# Fitting a minibinder to the strands of LSm3

A phenylalanine on one strand offers an aromatic surface at this site on U6 snRNA-associated Sm-like protein LSm3, the target of an 80-residue minibinder. All structures and effects described here came from prediction and may not reflect real binding.

Target: MADEVDQQQTTNTVEEPLDLIRLSLDERIYVKMRNDRELRGRLHAYDQHLNMILGDVEETVTTIEIDEETYEEIYKSTKRNIPMLFVRGDGVVLVAPPLRVG

Starting binder: GPPPGELRIDEDGEVILGEISPEEFHEVLDKISIKALEELLELLIKNKKYELLYDIAEKLSKNPKYKKIAERIIKKAKSQ

The two are predicted to dock like this:
């Protein structure tokens, strides 16, 4: 089946992501969402589908604009603080511990 | 459409789903935010986060639109 290829390509993916998230319970966690959104917050709850409840969230949204004079890419970031955020797992691209750089 | 799974609850109990303006799509947005809110509250029960659940429910009770949901979820949590 086509889905089996994805599982084989990422050996231990189900165990490793859920183990990482479980270890992050009640701790801060980094979550990269689709559309260049990044979240840093305290993990209050999660399930096997990566649905998550985050608290004290710092949301960073990055957009790319083209400088009309130089034609270079300009990265602009907007940060917001969100007291509590419900994250659906289908929007999650990457989950990482808060000490991980980049 | 609104971003999946984005639900925000402020200190006054306002529930905001995504970036869609309530004035433009308030009836549809209300139905979607109610469903997302119930999913969030059930997830808190599943993870036994009762202190957080009660704090959120207290905030939701400030908004008449969500008061019944807050009461129902508190009753469900106490029956656990």
């Amino acid at each position: 089946m086509a889905d089996e290829v994805d599982q084989q390509q990422t050996t231990n993916t189900v165990e490793e992501p859920l183990d990482l998230i479980r270890l992050s319970l009640d701790e801060r966690i980094y979550v990269k969402m689709r559309n260049d959104r990044e979240l840093r917050g305290r993990l209050h709850a999660y399930d096997q589908h990566l649905n998550m409840i985050l608290g004290d969230v710092e949301e960073t949204v990055t957009t790319i604009e083209i400088d009309e004079e130089t034609y270079e890419e300009i990265y602009k970031s907007t940060k917001r603080n969100i007291p509590m955020l419900f994250v659906r797992g289908d929007g999650v691209v990457l989950v990482a511990p808060p000490l991980r750089v980049g | 459409g609104p971003p999946p799974g984005e639900l925000r609850i402020d200190e006054d109990g306002e529930v905001i789903l995504g970036e869609i303006s309530p004035e433009e799509f308030h009836e549809v947005l209300d139905k979607i935010s109610i469903k997302a809110l119930e999913e969030l509250l059930e997830l808190l029960i599943k993870n036994k986060k009762y202190e957080l659940l009660y704090d959120i429910a207290e905030k939701l009770s400030k908004n008449p639109k969500y008061k019944k949901i807050a009461e129902r979820i508190i009753k469900k949590a106490k029956s656990q």

Initially, the binder's first strand ran alongside target Phe86, while its second helix lay against Ala45, Tyr46 and Ile53. Each design mutated the current lead and was compared with it.

## The first strand and second helix

The design with Gly5→Leu, Glu11→Asp and Lys49→Glu was predicted to perform worse than the starting binder. No reliable pose emerged. The first two positions had only grazed the target, but loop residue Lys49 had formed a salt bridge with target Asp26, which glutamate would probably repel.

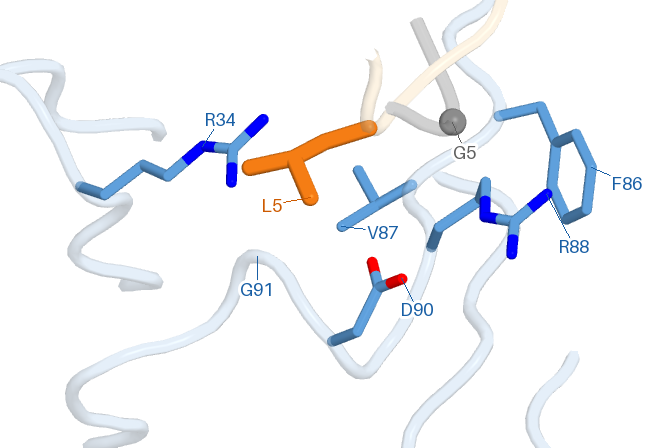
Gly5→Leu near target Phe86 and Arg88, with the old side chain gray, the new orange and the target blue. Only one of the repeated predictions is pictured each time, with dashes for its possible hydrogen bonds; the description keeps to bonds found in a majority of the models.

For Glu39→Arg, Leu43→Lys and Ile56→Ser, the binding prediction was a loss. The placement was uncertain. On the second helix, Glu39 had touched target Phe86, while Leu43 had covered a patch including Ala45 and Ile53, where lysine's charge may have been costly. Ile56 had made no lasting contact.

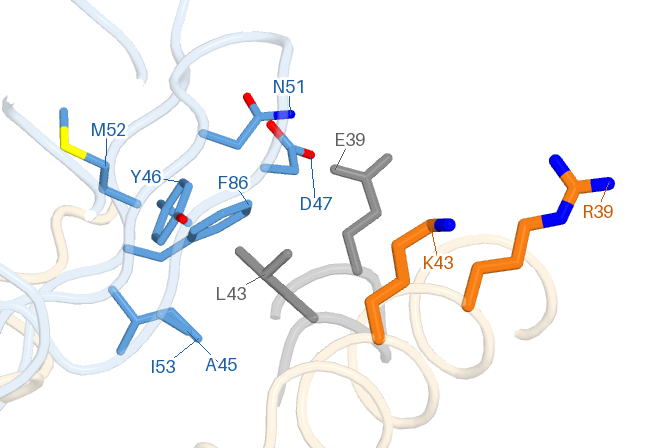
Leu43→Lys and Glu39→Arg near target Ala45, Ile53 and Phe86.

Ile32→Thr, Glu39→Lys and Leu53→Phe outperformed the current lead in the model and were kept. In a shifted pose, Lys39 still touched target Phe86 and added a salt bridge to Asp47, a plausible benefit of reversing the charge. Binder positions 32 and 53 had no steady target contact.

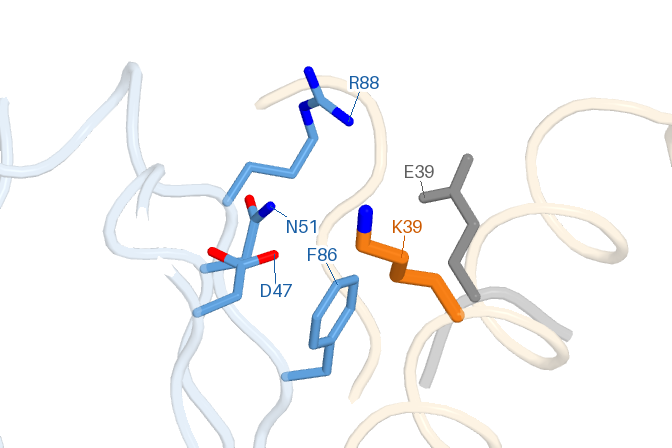
Glu39→Lys with target Asp47 and Phe86.

A binder carrying Gly18→Ala, Ala36→Ile and Ile73→Leu also surpassed the lead in predicted binding and replaced it. On the second helix, Ala36 had packed against target Phe86 alone, whereas isoleucine also reached Ala45, Tyr46, Asp47, Met52 and Ile53. Filling this largely nonpolar patch probably helped, though the two other mutations, away from the interface, may have contributed. As the pose shifted, binder Phe25 and Val28 met Phe86, and Lys39 lost its salt bridge.

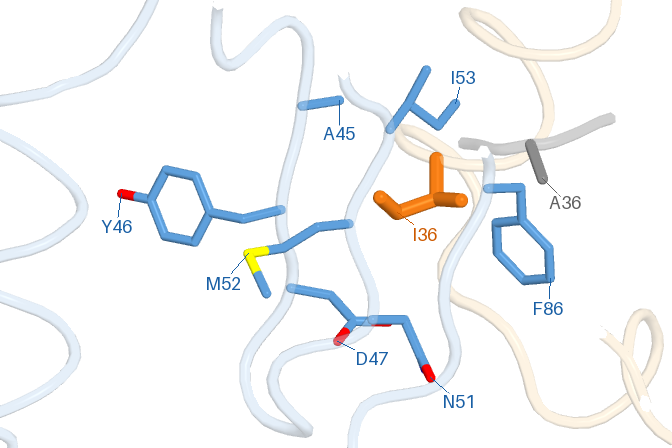
Ala36→Ile among target Ala45, Tyr46, Met52, Ile53 and Phe86.

With Leu7→Met, Ile36→Asn and Leu40→Met, computed binding was severely impaired. The binder adopted a different pose. Strand residue Met7 preserved the backbone hydrogen bond to target Phe86, and Met40 gained packing against Ile53 and Phe86. Polar Asn36, however, hydrogen-bonded to target Arg88 and retained only Phe86 from isoleucine's broad patch, the likeliest source of the loss.

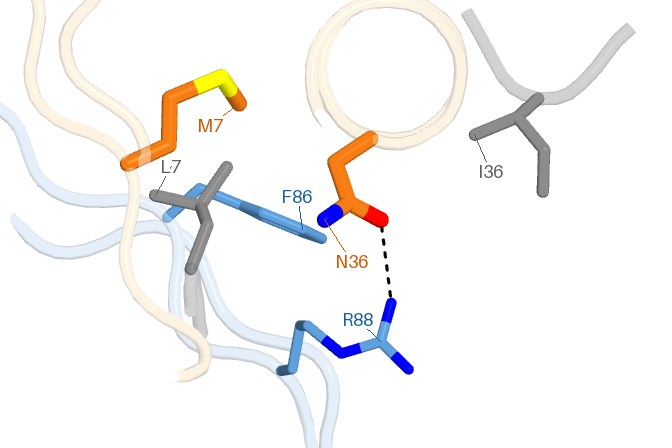
Ile36→Asn and Leu7→Met with target Phe86 and Arg88.

## The strand pairing and its surroundings

When Gly5→Ala, Glu11→Tyr and Leu40→Glu were applied, expected binding dropped sharply. The model found no dependable arrangement. Binder Gly5 had made little contact, but loop residue Glu11 had hydrogen-bonded to target Asn81, an interaction that tyrosine might not reproduce. Glu40 also put charge where leucine had brushed nonpolar target Ile53 and Met84.

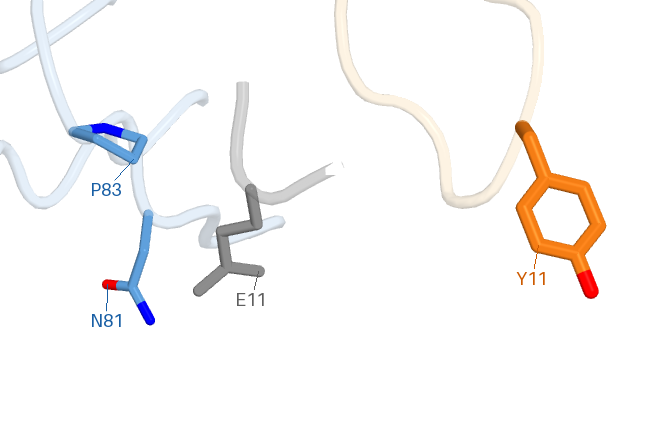
Glu11→Tyr beside target Asn81 and Pro83.

The Glu6→Asp, Leu7→Phe and Lys39→Tyr design was predicted to perform worse than the lead. In its different pose, the binder's strand lost both the salt bridge from position 6 to target Arg37 and the backbone bond from position 7 to Phe86. Aspartate may have been too short, or phenylalanine too bulky. Tyr39 hydrogen-bonded to target Asp47 and Asn51, apparently without compensating.

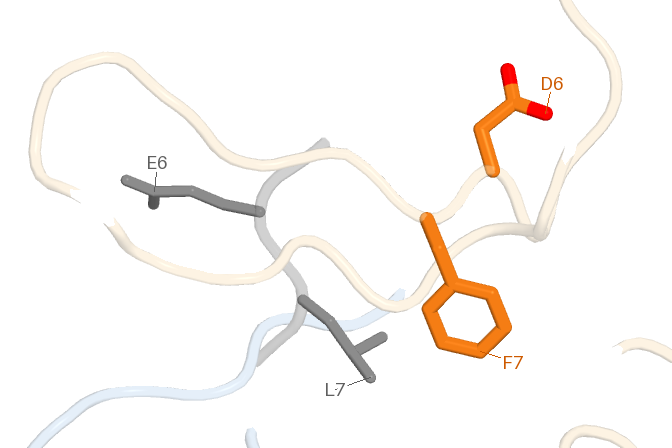
Glu6→Asp and Leu7→Phe, with no target residue near enough to draw.

The prediction for Leu7→Met, Asp10→His and Thr32→Leu was a large loss. No pose could be trusted. Binder Asp10 and Thr32 had only skimmed the target, and methionine at position 7 had previously preserved the strand pairing, so the contacts offered no clear explanation.

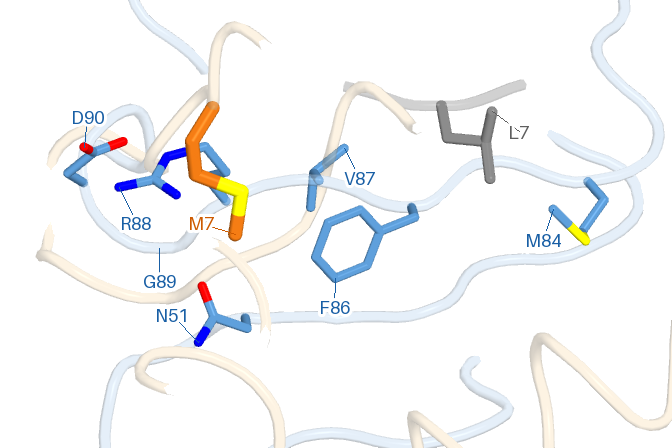
Leu7→Met near target Phe86 and Val87.

Thr32→Ile, Ile36→Ala and Asn47→Lys fell far below the lead in the model. The binder had no settled placement. Its Asn47 had no stable target contact and Thr32 only marginal ones, which pointed to alanine's inability to span the patch from target Ala45 to Phe86.

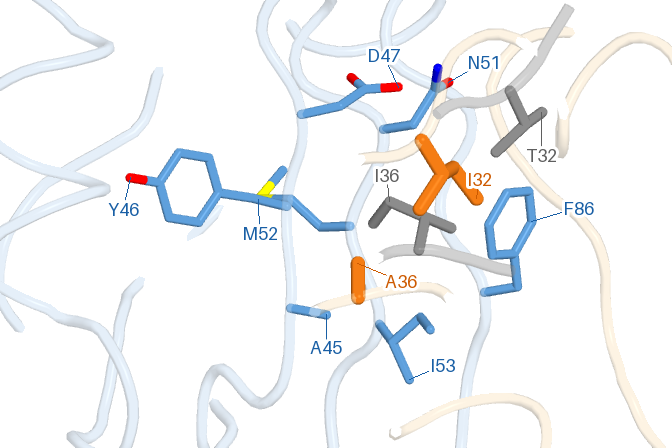
Ile36→Ala and Thr32→Ile near target Tyr46, Ile53 and Phe86.

A binder bearing Glu6→Leu, Leu7→Ile and Phe25→Ile greatly underperformed the lead in predicted binding. Its position was unresolved. Leucine could not replace Glu6's salt bridge to target Arg37, and the other mutations reshaped two side chains that had rested on Phe86, one from the strand and one from the first helix.

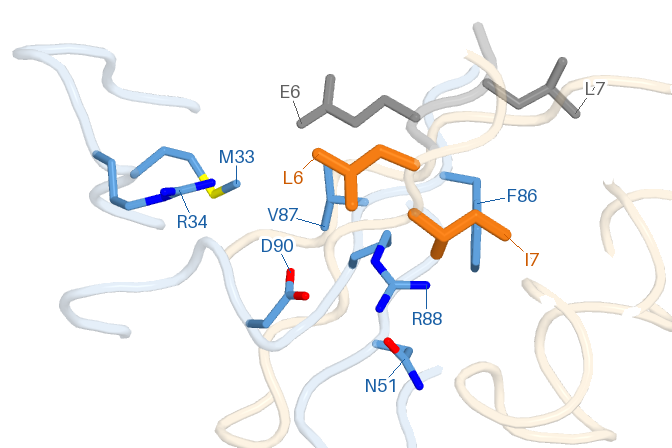
Glu6→Leu and Leu7→Ile near target Phe86 and Val87.

## The helices and their connecting loop

Carrying Val28→Gln, Lys39→Trp and Leu43→Ile, the binder was heavily impaired in modelled binding. No convincing pose remained. Val28 had packed against target Phe86 and Arg88, Lys39 against His44, Ala45 and Ile53, and Leu43 against His44 and Met84. Added polarity, bulk or altered branching could each have disturbed this fit.

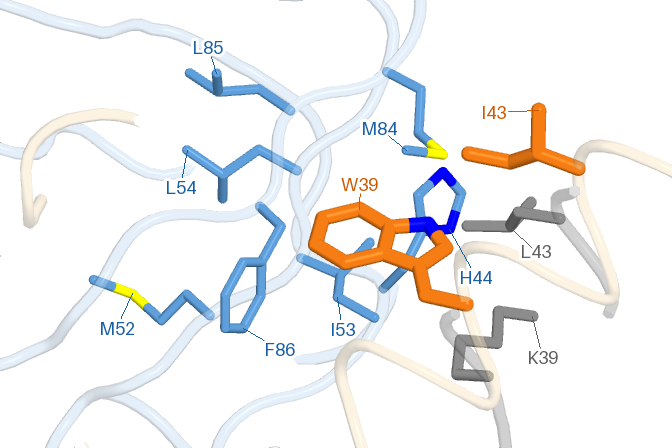
Leu43→Ile and Lys39→Trp near target His44, Ile53 and Met84.

With just Thr32→Ile and Ile36→Ala, expected binding fell steeply. Again the pose was uncertain, so the earlier loss had not required Asn47→Lys. The starting binder had adopted a pose with these same residues, but the lead appeared to rely on Ile36's wider packing.

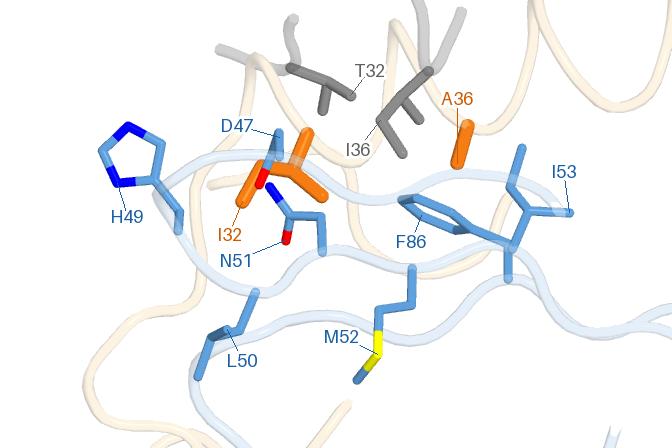
Ile36→Ala and Thr32→Ile near target Met52, Ile53 and Phe86.

The Thr32→Ile, Lys39→Val and Leu60→Thr design was predicted to perform better and became the lead. Loop residue Ile32 packed against target Asn51 and Phe86, and its tolerance here further implicated Ile36→Ala in the earlier losses. Val39 retained target Ala45 and Ile53 but lost His44, while binder Pro4 gained a backbone hydrogen bond to Arg88. Thr60, on the third helix, made no steady target contact.

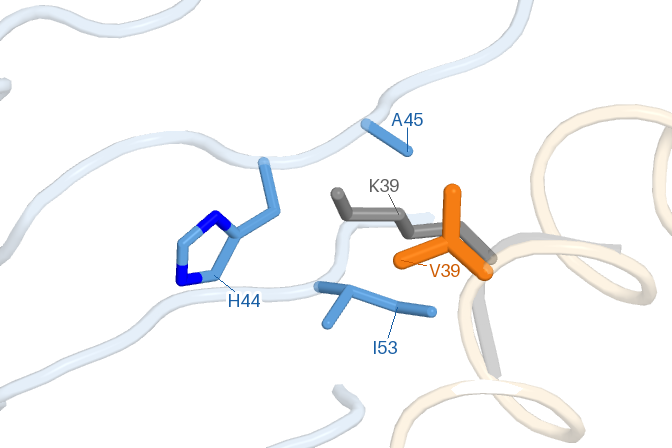
Lys39→Val with target His44, Ala45 and Ile53.

For Ile32→Thr and Val39→Lys, the predicted result was a gain, and both were kept. Thr32 touched target Phe86, and Lys39 regained His44, although Pro4's hydrogen bond disappeared. These reversions left Leu60→Thr as the only difference from the lead that first carried Ile36. It therefore seemed beneficial, for reasons the contacts did not reveal.

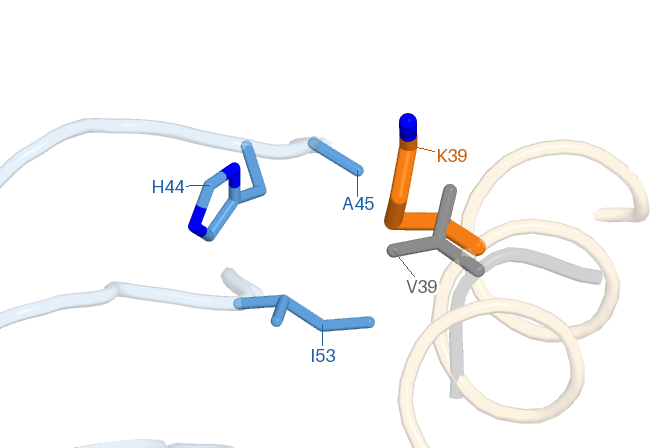
Val39→Lys beside target His44, Ala45 and Ile53.

Val28→Asp, Ser33→Asp and Ile36→Arg ranked far beneath the lead in predicted binding. The pose shifted, and neither aspartate held a target contact, removing Val28's packing on Phe86 and Ser33's backbone hydrogen bond to Asp47. Arg36 left the nonpolar patch and lay near the like charge of target Arg88. Charge seemed ill suited to this part of the binder.

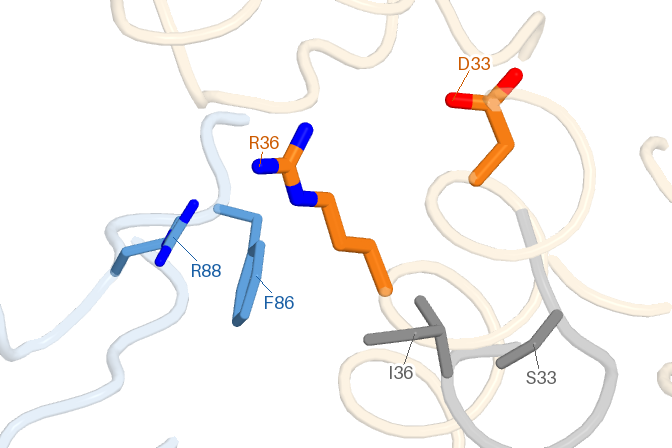
Ile36→Arg and Ser33→Asp with target Phe86 and Arg88.

A binder with Glu6→Gln, Phe25→Tyr and Val28→Glu underperformed the lead by a wide margin in the model. It could not be placed reliably. Glutamine removed the charge that had paired with target Arg37, while both first-helix mutations added polarity beside Phe86, and either effect might have mattered.

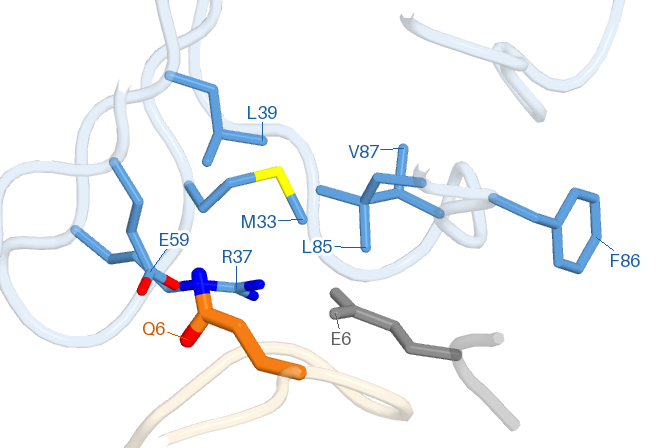
Glu6→Gln near target Arg37 and Val87.

With Pro4→Asp, Phe25→Trp and Lys35→Ile, computed binding was greatly impaired. No credible pose was obtained. Binder Pro4 and Lys35 had only brushed target Arg88 and Ala45, respectively. Tryptophan may have been too large for Phe25's place against target Phe86, but its effect was not isolated.

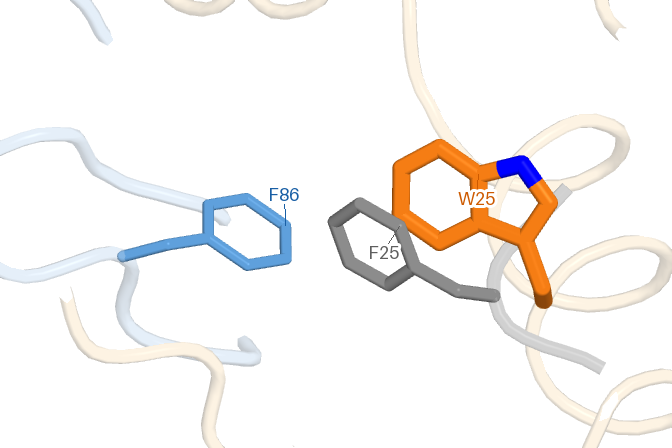
Phe25→Trp beside target Phe86.

## The assembled interface

The best design carried Gly18→Ala, Ile32→Thr, Ala36→Ile, Glu39→Lys, Leu53→Phe, Leu60→Thr and Ile73→Leu. It was predicted to bind far better than the starting binder, with a confidently modelled interface.

Final binder: GPPPGELRIDEDGEVILAEISPEEFHEVLDKTSIKILEKLLELLIKNKKYELFYDIAEKTSKNPKYKKIAERLIKKAKSQ

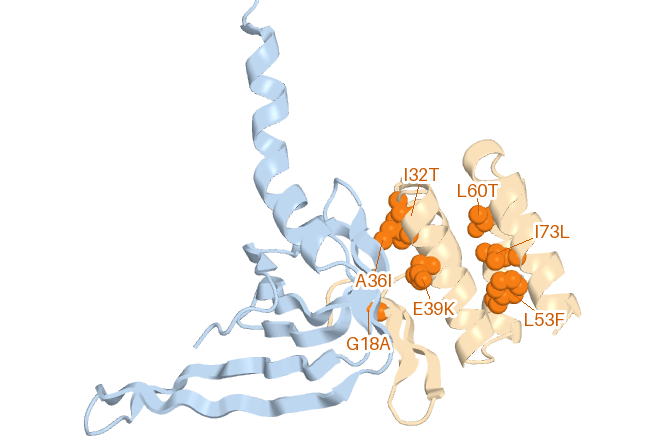
The final complex, with the target pale blue, the binder pale orange and side chains differing from the start as orange spheres.

The predictions favored a binder that paired a strand with the target and surrounded Phe86 with nonpolar surface. Binder Leu7 and Ile9 made backbone bonds to target Phe86 and Met84, flanked by the acidic Glu6 pairing with Arg37 and Glu11 hydrogen-bonding to Asn81. Binder Phe25 and Val28 covered Phe86, and Ser33 made a backbone bond to target Asp47.

The clearest preference was for a substantial hydrophobic side chain at binder position 36, where isoleucine bridged target Ala45, Tyr46, Met52, Ile53 and Phe86. Nearby, the long chain of binder Lys39 and nonpolar Leu43 suited the surface around target His44. Although mutations came in groups, the predictions argued against small, polar or charged residues at binder position 36, polarity at 28, resizing Phe25, and shortening or neutralizing Glu6.